# Redesigning a nanobody against a bacterial acetyltransferase domain

## The starting design

The target is an N-acetyltransferase domain-containing protein from Eubacteriales; the sequence shown may be one domain of a longer protein. Enzymes of this family transfer an acetyl group from acetyl-CoA to a substrate.

Target sequence: MQENLYEINSISYQIRIVKECDLDSLLLVKSDASIHADRFQQQNNGKAVYFGAFINNCAVGYVLLSLDNKEDVMPYTNQEKCADMIDLLVIEPLRNYGIGTRLSLVCEKYCKEAAIPYLGLDVNPTDNSAAKRLYERLGYHAVGELHLDGVYEYTDEQGNQGKYEDCCIDMIKRV

The binder is a nanobody of 112 residues, a single antibody domain whose three variable loops (CDR1, CDR2 and CDR3) usually do most of the binding.

Starting binder sequence: EVQLVESGGGLVQAGGSLRLSCVASGIPSLSNALAWYRQPPGNERDWVATILGDRTTYADSVKGRFTVSRDNAKNTLYLQMNSLEPEDTATYYCWDIVGNIWGQGTLVTVSS

In silico complex, binder last:
Amino acid sequence: MQENLYEINSISYQIRIVKECDLDSLLLVKSDASIHADRFQQQNNGKAVYFGAFINNCAVGYVLLSLDNKEDVMPYTNQEKCADMIDLLVIEPLRNYGIGTRLSLVCEKYCKEAAIPYLGLDVNPTDNSAAKRLYERLGYHAVGELHLDGVYEYTDEQGNQGKYEDCCIDMIKRV
Amino acid sequence: EVQLVESGGGLVQAGGSLRLSCVASGIPSLSNALAWYRQPPGNERDWVATILGDRTTYADSVKGRFTVSRDNAKNTLYLQMNSLEPEDTATYYCWDIVGNIWGQGTLVTVSS
């Protein structure tokens, strides 16, 4: 698999497949070791490709490309296979420099080379309308209805318990 | 040994100002990709500001109050903090993103 070098403001970064030695570095992007270990295991089992964006082997972003079929969009792809981009994230200091866009384009290239006809993702159109607009500019379109993607419980700074419902719409693109 | 050393923290009243400094030692210069983070007591580390080349960006909570800058001649990164609020109380860290080098932190306490 080909490593790709890119630049932002004269700083080189690389998008490549996550190796086991990168797992500690990924904590800089999301501080959840179990999720990275699980995703690495999915990659080892051939169920996903875990792409990272790296500056000098320090992770600054990632996306999980799930190769399991995105079943809920099948009516909209004429039952053709659709891979799924999951949890695309770039560290806050480096947002707005195009790294997230580049991560998605690497996933598209992978799908094209693997003869996977569709690539999809979920987006919360209310809480992440900027991401939705970005994906629309990249050629994705929304399909189906809003659906509950997850329920997240939290404790705020005052100690109050809360509940967050992540309601998303599927977006797909023929790649 | 390669280190980033923060200074300028301390106790300040709400509404006050502080200027934090971050100086590299053991390397010839800071990189072009630098950030400030802060860790409030009992909480996770939060991004504050970035300087990438000549472009600066800020967390929403500090926009208009904090300014990140650098002095290449002095090999120093700065964080000017104005209109400080008790919620700004934290240990502040500088990070050289390219070298993946963190400072030891400097404590800022804002009293009401």

Binder residues are numbered sequentially along this chain, not by an antibody scheme. Both the structures and the changes in binding are computed by a model that judges predicted interfaces; nothing here is measured.

The starting design has no reliably predicted placement on the target, so no contact can be assigned to any of its side chains. It serves as the first reference. Each design below is compared with the reference of the moment and replaces it only if predicted to bind better.

## I97S + G99Y

Both replacements fall in CDR3. Ile97 is a greasy, branched side chain and Gly99 has none; neither has a dependable contact in the reference. Against the reference, I97S + G99Y likely loses on binding, by a plain margin. The new design also lacks a trustworthy pose, so the contacts offer no explanation, and the two changes cannot be separated. The reference stays as it is.

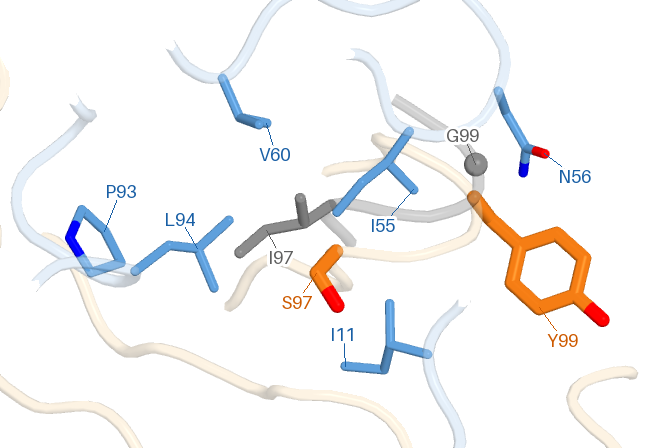
Close-up of I97S + G99Y, with the old side chains in gray, the new ones in orange and target residues Ile11, Ile55, Asn56, Val60, Pro93 and Leu94 in blue. Here and below, any dashes link polar atoms that lie close in one sampled model; the discussion ignores those that don't recur across predictions.

## P28T

Pro28 lies in CDR1, with no contact that can be assigned. The replacement swaps a rigid ring for a small polar side chain. Here is the takeaway for P28T: predicted binding holds about steady. Thr28 gains no dependable contact either, and the placement remains uncertain. P28T is not carried forward from this design.

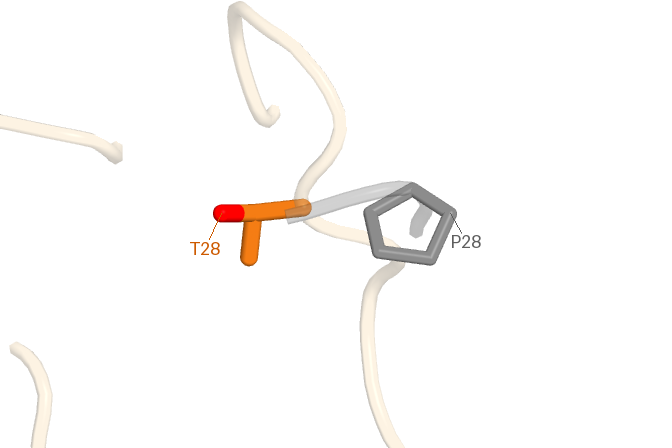
Close-up of P28T, with no target residue close enough to be drawn.

## L52K + V98I

Leu52 sits in CDR2 and Val98 in CDR3, both without assignable contacts in the reference. One replacement introduces a positive charge; the other only enlarges a hydrophobic side chain. Due to L52K + V98I, the modelled interaction is undermined, again by a plain margin. No reliable pose emerges, so the structure does not say which change is responsible. The reference is unchanged.

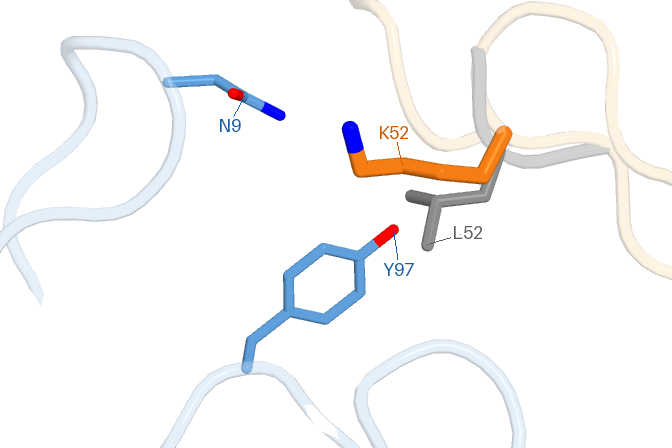
Close-up of L52K, with the old binder laid onto the new pose and target residues Asn9 and Tyr97 drawn.

## P28T + L52F

This design combines the Thr at position 28 with an aromatic ring at position 52. The reference still offers no contacts for Pro28 or Leu52. Scored P28T + L52F. Verdict: a large predicted gain. The interface now resolves into a confident pose, in which Phe52 lies against the target's Ile8, Asn9, Ile11, Leu94 and Tyr97, while Thr28 has no steady contact. Since P28T alone leaves the prediction about level, the gain probably depends on L52F, whose broad aromatic face suits a largely hydrophobic patch. Both replacements are carried forward into the new reference.

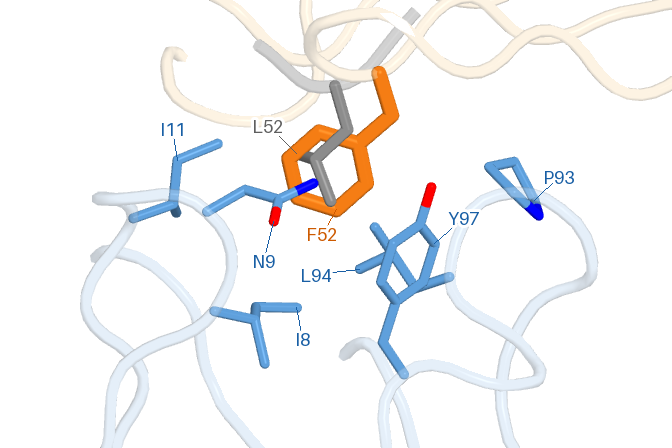
Close-up of L52F, with target residues Ile8, Asn9, Ile11, Pro93, Leu94 and Tyr97 drawn.

## R55F

Arg55, also in CDR2, rests against the target's Tyr97 in the reference. The replacement exchanges a long, positively charged side chain for a neutral aromatic one. R55F, when placed in the reference, is predicted to shift binding strongly in the unfavorable direction. The confident pose disappears and Phe55 has no assignable contact. Loss of the positive charge is a plausible cause. The reference keeps Arg55.

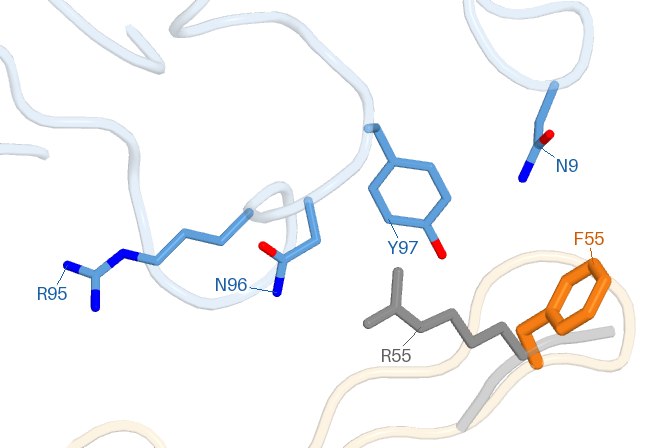
Close-up of R55F, with the variant laid onto the earlier design's pose and target residues Asn9, Arg95, Asn96 and Tyr97 drawn.

## R55K + W95L

Here Arg55, which touches the target's Tyr97, becomes Lys, and Trp95 in CDR3, which covers the target's Ile91, becomes Leu. Scoring R55K + W95L suggests much poorer predicted binding to the target. Neither new side chain has a dependable contact, because the pose itself is no longer confident. Lys preserves the charge at position 55, whereas Leu gives up much of the bulk of Trp, so W95L is the likelier culprit; this design alone cannot settle the matter. Neither replacement is kept.

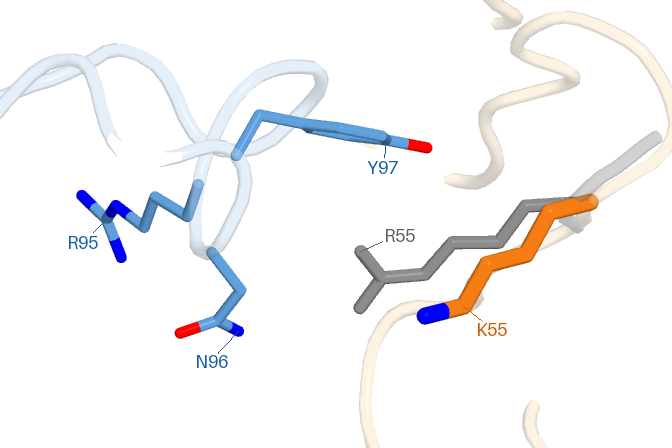
Close-up of R55K, with the variant laid onto the earlier design's pose and target residues Arg95, Asn96 and Tyr97 drawn.

## F52Y

Phe52 lies against the target's Ile8, Asn9, Ile11, Leu94 and Tyr97. Tyr retains the ring and adds a hydroxyl group. Against the reference, F52Y likely ties on binding. The pose shifts: Tyr52 meets Ile11, Ile55, Leu94 and Tyr97. Binder residue Thr50 gains a hydrogen bond to the backbone of Pro93 and contact with Tyr97, and Asp54 gains a hydrogen bond to Ser10. In exchange, Val98 loses its contact with Ile11 and its backbone hydrogen bond to Asn56, and Asn100 leaves Cys58. These gains and losses may roughly cancel. Phe52 remains in the reference.

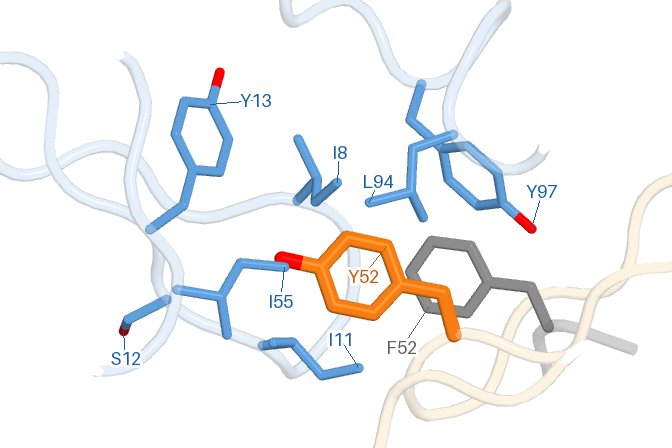
Close-up of F52Y, with target residues Ile8, Ile11, Ser12, Tyr13, Ile55, Leu94 and Tyr97 drawn.

## F52M + W95L

This design replaces Phe52, with its five target neighbors, by the flexible Met, and Trp95, which covers Ile91, by Leu. Here is the takeaway for F52M + W95L: predicted binding deteriorates sharply. Met52 reaches the same five residues as Phe52, but Leu95 holds no steady contact with the target. The visible loss is therefore at position 95, probably because Leu is smaller than Trp, although a weaker contribution from Met52 cannot be excluded. The reference is unchanged.

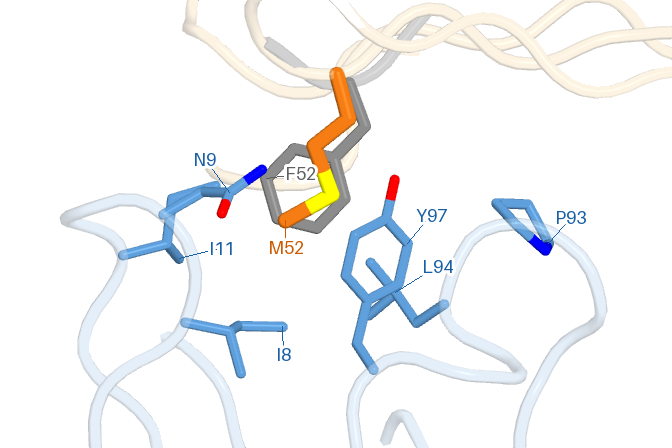
Close-up of F52M, with target residues Ile8, Asn9, Ile11, Pro93, Leu94 and Tyr97 drawn.

## F52H

The same Phe52, set against Ile8, Asn9, Ile11, Leu94 and Tyr97, is now exchanged for a smaller and more polar ring. Due to F52H, the modelled interaction is badly undermined. His52 forms hydrogen bonds to the backbone of Asn9 and to Tyr97, and still touches Asn9, Ile11 and Tyr97, but it gives up Ile8 and Leu94. Arg55 gains a hydrogen bond to Tyr97, while Ile97 of the binder loses Pro93. The likely reason is that a polar ring suits this hydrophobic patch poorly, and the added hydrogen bonds do not compensate. Phe52 stays.

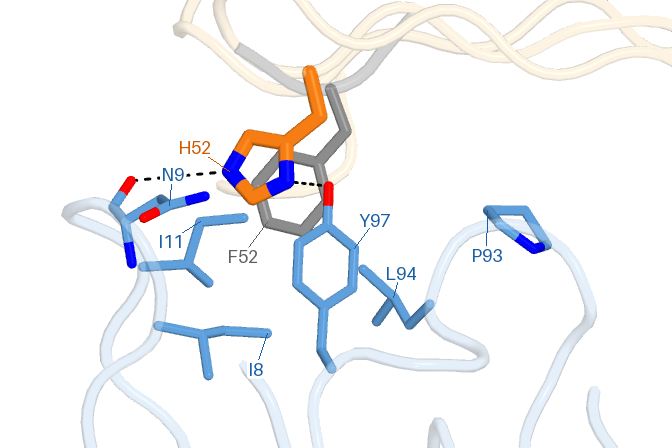
Close-up of F52H, with target residues Ile8, Asn9, Ile11, Pro93, Leu94 and Tyr97 drawn.

## V98I + N100T

Val98 touches the target's Ile11 and makes a backbone hydrogen bond to Asn56; Asn100 sits against Cys58. Both are in CDR3, and both replacements are modest in size. Scored V98I + N100T. Verdict: a large predicted loss. Yet Ile98 keeps both of Val98's interactions, and Thr100 touches Ile55 as well as Cys58. Elsewhere, Arg55 gains a hydrogen bond to Tyr97 and Trp102 reaches Leu28. The contacts do not explain the result, and the two changes remain unseparated. The reference retains Val98 and Asn100.

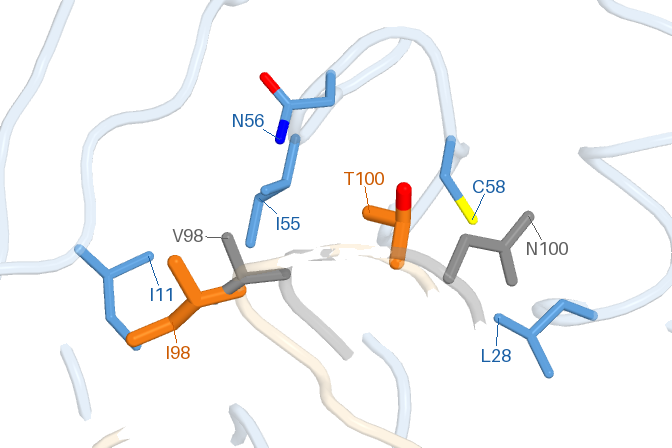
Close-up of V98I + N100T, with target residues Ile11, Leu28, Ile55, Asn56 and Cys58 drawn.

## F52Y + N100L

Tyr returns at position 52, where Phe covers Ile8, Asn9, Ile11, Leu94 and Tyr97, now together with Leu in place of Asn100, which touches Cys58. F52Y + N100L, when placed in the reference, is predicted to shift binding unfavorably, by a plain margin. The binder adopts a different pose: Tyr52 moves to Leu28, Ile91 and Pro93, while Leu100 takes up Asn9, Ile11 and Tyr97. Since F52Y alone ties, suspicion falls on N100L or on the combination; the hydrophobic Leu may compete for the patch that Phe52 occupies. Neither replacement is adopted.

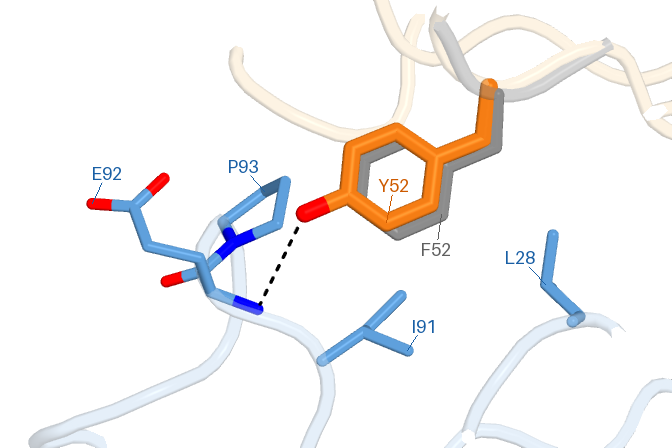
Close-up of F52Y, with the old binder laid onto the new pose and target residues Leu28, Ile91, Glu92 and Pro93 drawn.

## N32R + T57D

Asn32 in CDR1 only grazes the target's Asn9 and Ile11, and Thr57 in CDR2 has no steady contact. The replacements introduce one positive and one negative charge. Scoring N32R + T57D suggests better predicted binding to the target, by a plain margin. Arg32 forms hydrogen bonds to both the backbone and the side chain of Asn9 and touches Ser10 and Ile11; Asp57 merely skims Tyr97. Phe52 gains a backbone hydrogen bond to Asn9, and Arg55 one to the backbone of Asn96. Arg32 makes more of the new contacts, probably thanks to its longer, polar side chain, but the pair shares the credit. Both replacements enter the reference.

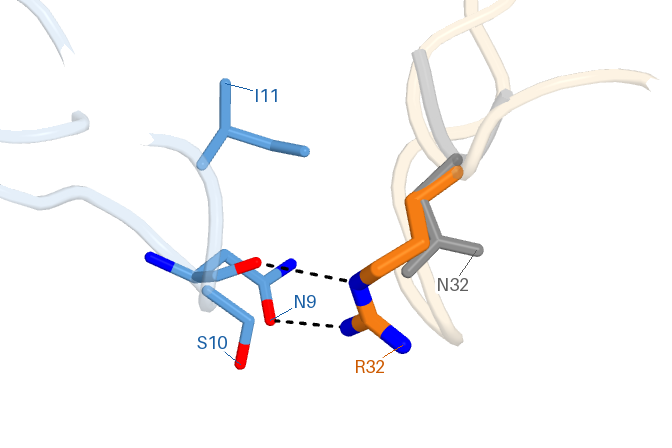
Close-up of N32R, with target residues Asn9, Ser10 and Ile11 drawn.

## A33L

Ala33, next to Arg32 in CDR1, has no steady contact with the target. Leu is larger and equally nonpolar. Against the reference, A33L likely wins on binding, by a plain margin. Leu33 fills in against Ile11 and Leu94, and Trp95 also reaches Leu28, while Arg55 loses its hydrogen bond to the backbone of Asn96. The added hydrophobic contact plausibly outweighs that loss. A33L is carried forward.

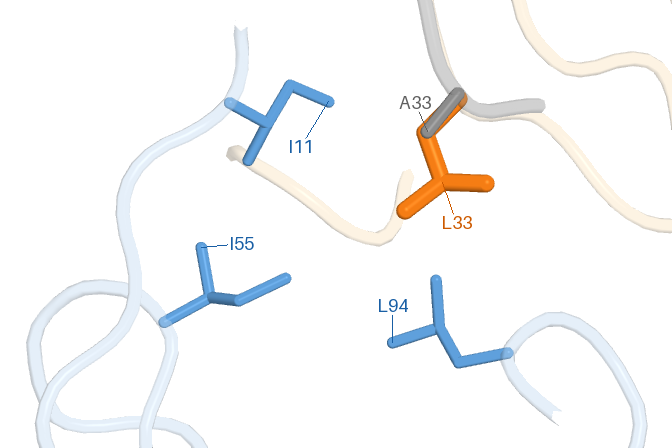
Close-up of A33L, with target residues Ile11, Ile55 and Leu94 drawn.

## R32D + I97R

Arg32 holds Asn9 through hydrogen bonds to its backbone and side chain and touches Ser10; Ile97 rests on Pro93. This design reverses the charge at position 32 and places a new one at position 97. Here is the takeaway for R32D + I97R: predicted binding deteriorates sharply. The confident pose is lost, and with it any assignable contact for Asp32 or Arg97. Charge may be unfavorable at either site, but the pair does not reveal which change matters more. The reference is unchanged.

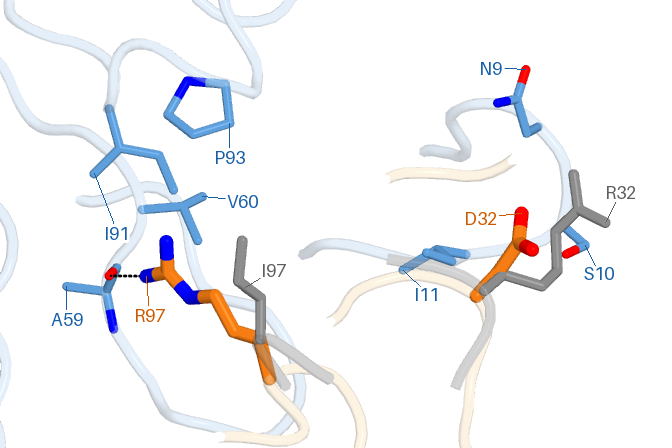
Close-up of I97R + R32D, with target residues Asn9, Ser10, Ile11, Ala59, Val60, Ile91 and Pro93 drawn.

## F52L

Phe52 still covers Ile8, Asn9, Ile11, Leu94 and Tyr97, and now also makes a backbone hydrogen bond to Asn9. Leu is hydrophobic but lacks the ring. Due to F52L, the modelled interaction is undermined, by a plain margin. Leu52 keeps Asn9, Ile11 and Tyr97 but loses Ile8, Leu94 and the backbone hydrogen bond. Arg32 loses its hydrogen bond to the side chain of Asn9, and Val98 gains Ile55. The smaller side chain probably covers the patch less completely. Phe52 is retained.

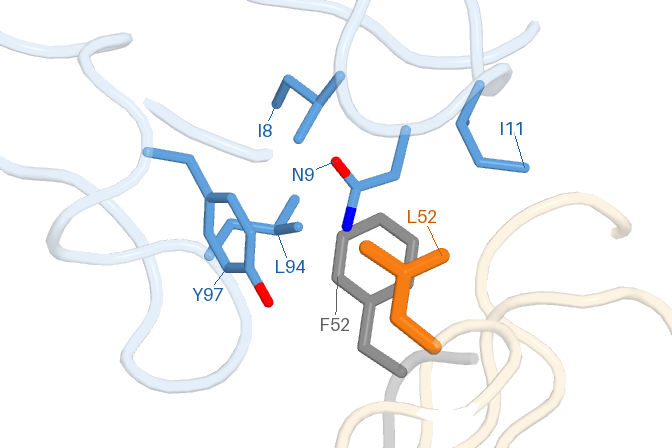
Close-up of F52L, with target residues Ile8, Asn9, Ile11, Leu94 and Tyr97 drawn.

## F52L + N100F

The same Leu replaces Phe52, with its five neighbors and backbone hydrogen bond, while Asn100, set against Cys58, becomes Phe. Scored F52L + N100F. Verdict: a large predicted loss. No confident pose survives, so neither new residue has a contact to report. F52L alone costs less, which suggests that N100F adds to the damage, perhaps because its ring is too bulky there. The reference keeps both original residues.

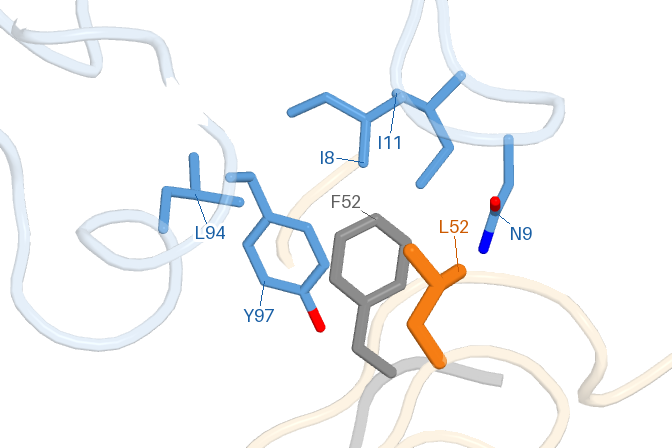
Close-up of F52L, with target residues Ile8, Asn9, Ile11, Leu94 and Tyr97 drawn.

## R32L + I97V

Arg32, with its hydrogen bonds to Asn9 and its contact with Ser10, becomes Leu; Ile97, resting on Pro93, becomes the slightly smaller Val. R32L + I97V, when placed in the reference, is predicted to shift binding strongly in the unfavorable direction. Leu32 touches only Ile11, and Val97 just brushes Ile91 and Pro93. Phe52 also loses its backbone hydrogen bond to Asn9, and Trp95 loses Leu28. A nonpolar Leu side chain cannot replace Arg32's hydrogen bonds, a probable part of the loss, though I97V may contribute. Neither replacement is kept.

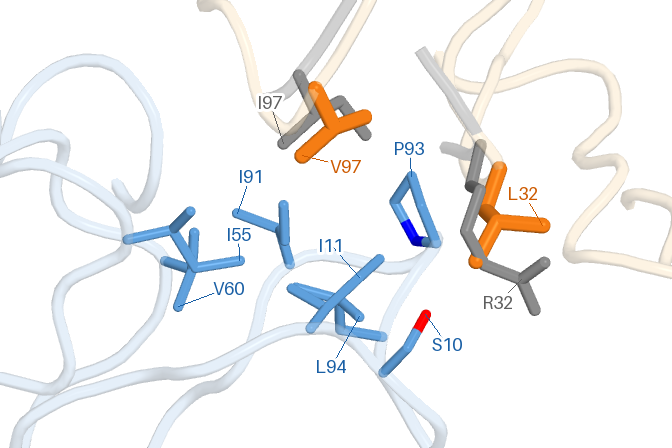
Close-up of R32L + I97V, with target residues Ser10, Ile11, Ile55, Val60, Ile91, Pro93 and Leu94 drawn.

## R55K

Arg55 rests against the target's Tyr97, and here it alone becomes Lys. Scoring R55K suggests essentially unchanged predicted binding to the target. Lys55 keeps the contact with Tyr97, and the shared positive charge is a likely reason for the tie. The reference nevertheless retains Arg55.

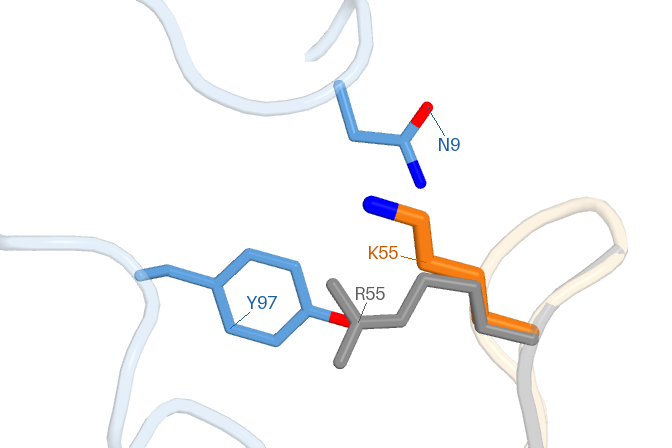
Close-up of R55K, with target residues Asn9 and Tyr97 drawn.

## The best design

The overall best is the design reached with A33L. It differs from the start by P28T, N32R, A33L, L52F and T57D, and its predicted binding is far better, with a confident interface.

Final binder sequence: EVQLVESGGGLVQAGGSLRLSCVASGITSLSRLLAWYRQPPGNERDWVATIFGDRTDYADSVKGRFTVSRDNAKNTLYLQMNSLEPEDTATYYCWDIVGNIWGQGTLVTVSS

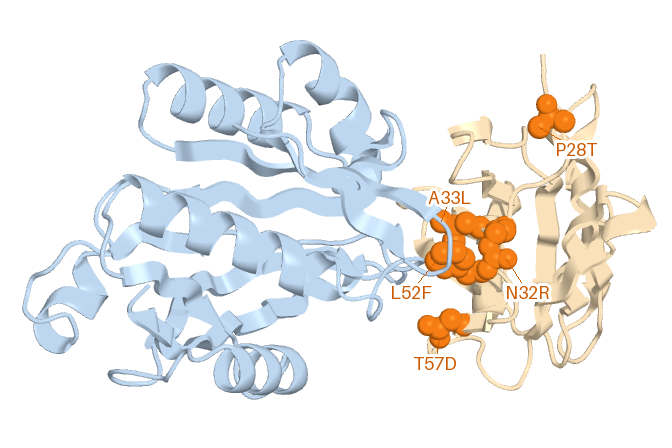
The whole final complex, with the target in pale blue, the binder in pale orange and the side chains that differ from the start as orange spheres.

## What this target wants from a binder

The predictions favor a hydrophobic core ringed by a few polar anchors. Position 52 is central: it faces Ile8, Ile11, Leu94 and Tyr97 and calls for a large, nonpolar aromatic side chain. Phe serves best, Tyr ties when tried alone, and Leu and especially His fare worse. Beside it, Leu at position 33 extends the hydrophobic contact to advantage.

Position 32 appears to want a long side chain able to hydrogen-bond with Asn9. Arg arrives in a winning pair, and Asp and Leu appear in losing ones, so the preference is likely rather than proven. Position 55, against Tyr97, favors a positive charge: Lys matches Arg, while Phe is strongly disfavored.

In CDR3, the predictions favor leaving the original residues in place. Trp95 covers Leu28 and Ile91, and both designs with Leu there lose heavily. Ile97 meets Pro93, Val98 meets Ile11 and Asn56, and Asn100 meets Cys58; every design altering them loses, but always in company with another replacement, so their individual weights remain uncertain. Larger hydrophobic residues at position 100 look particularly risky. Thr50 and the framework residues Tyr37 and Trp47 also touch the Pro93 region, but no design tests them.

Above all, the predictions advise against shrinking or polarizing the side chain at position 52, removing the charge at position 55, and trading Trp95 for a smaller residue.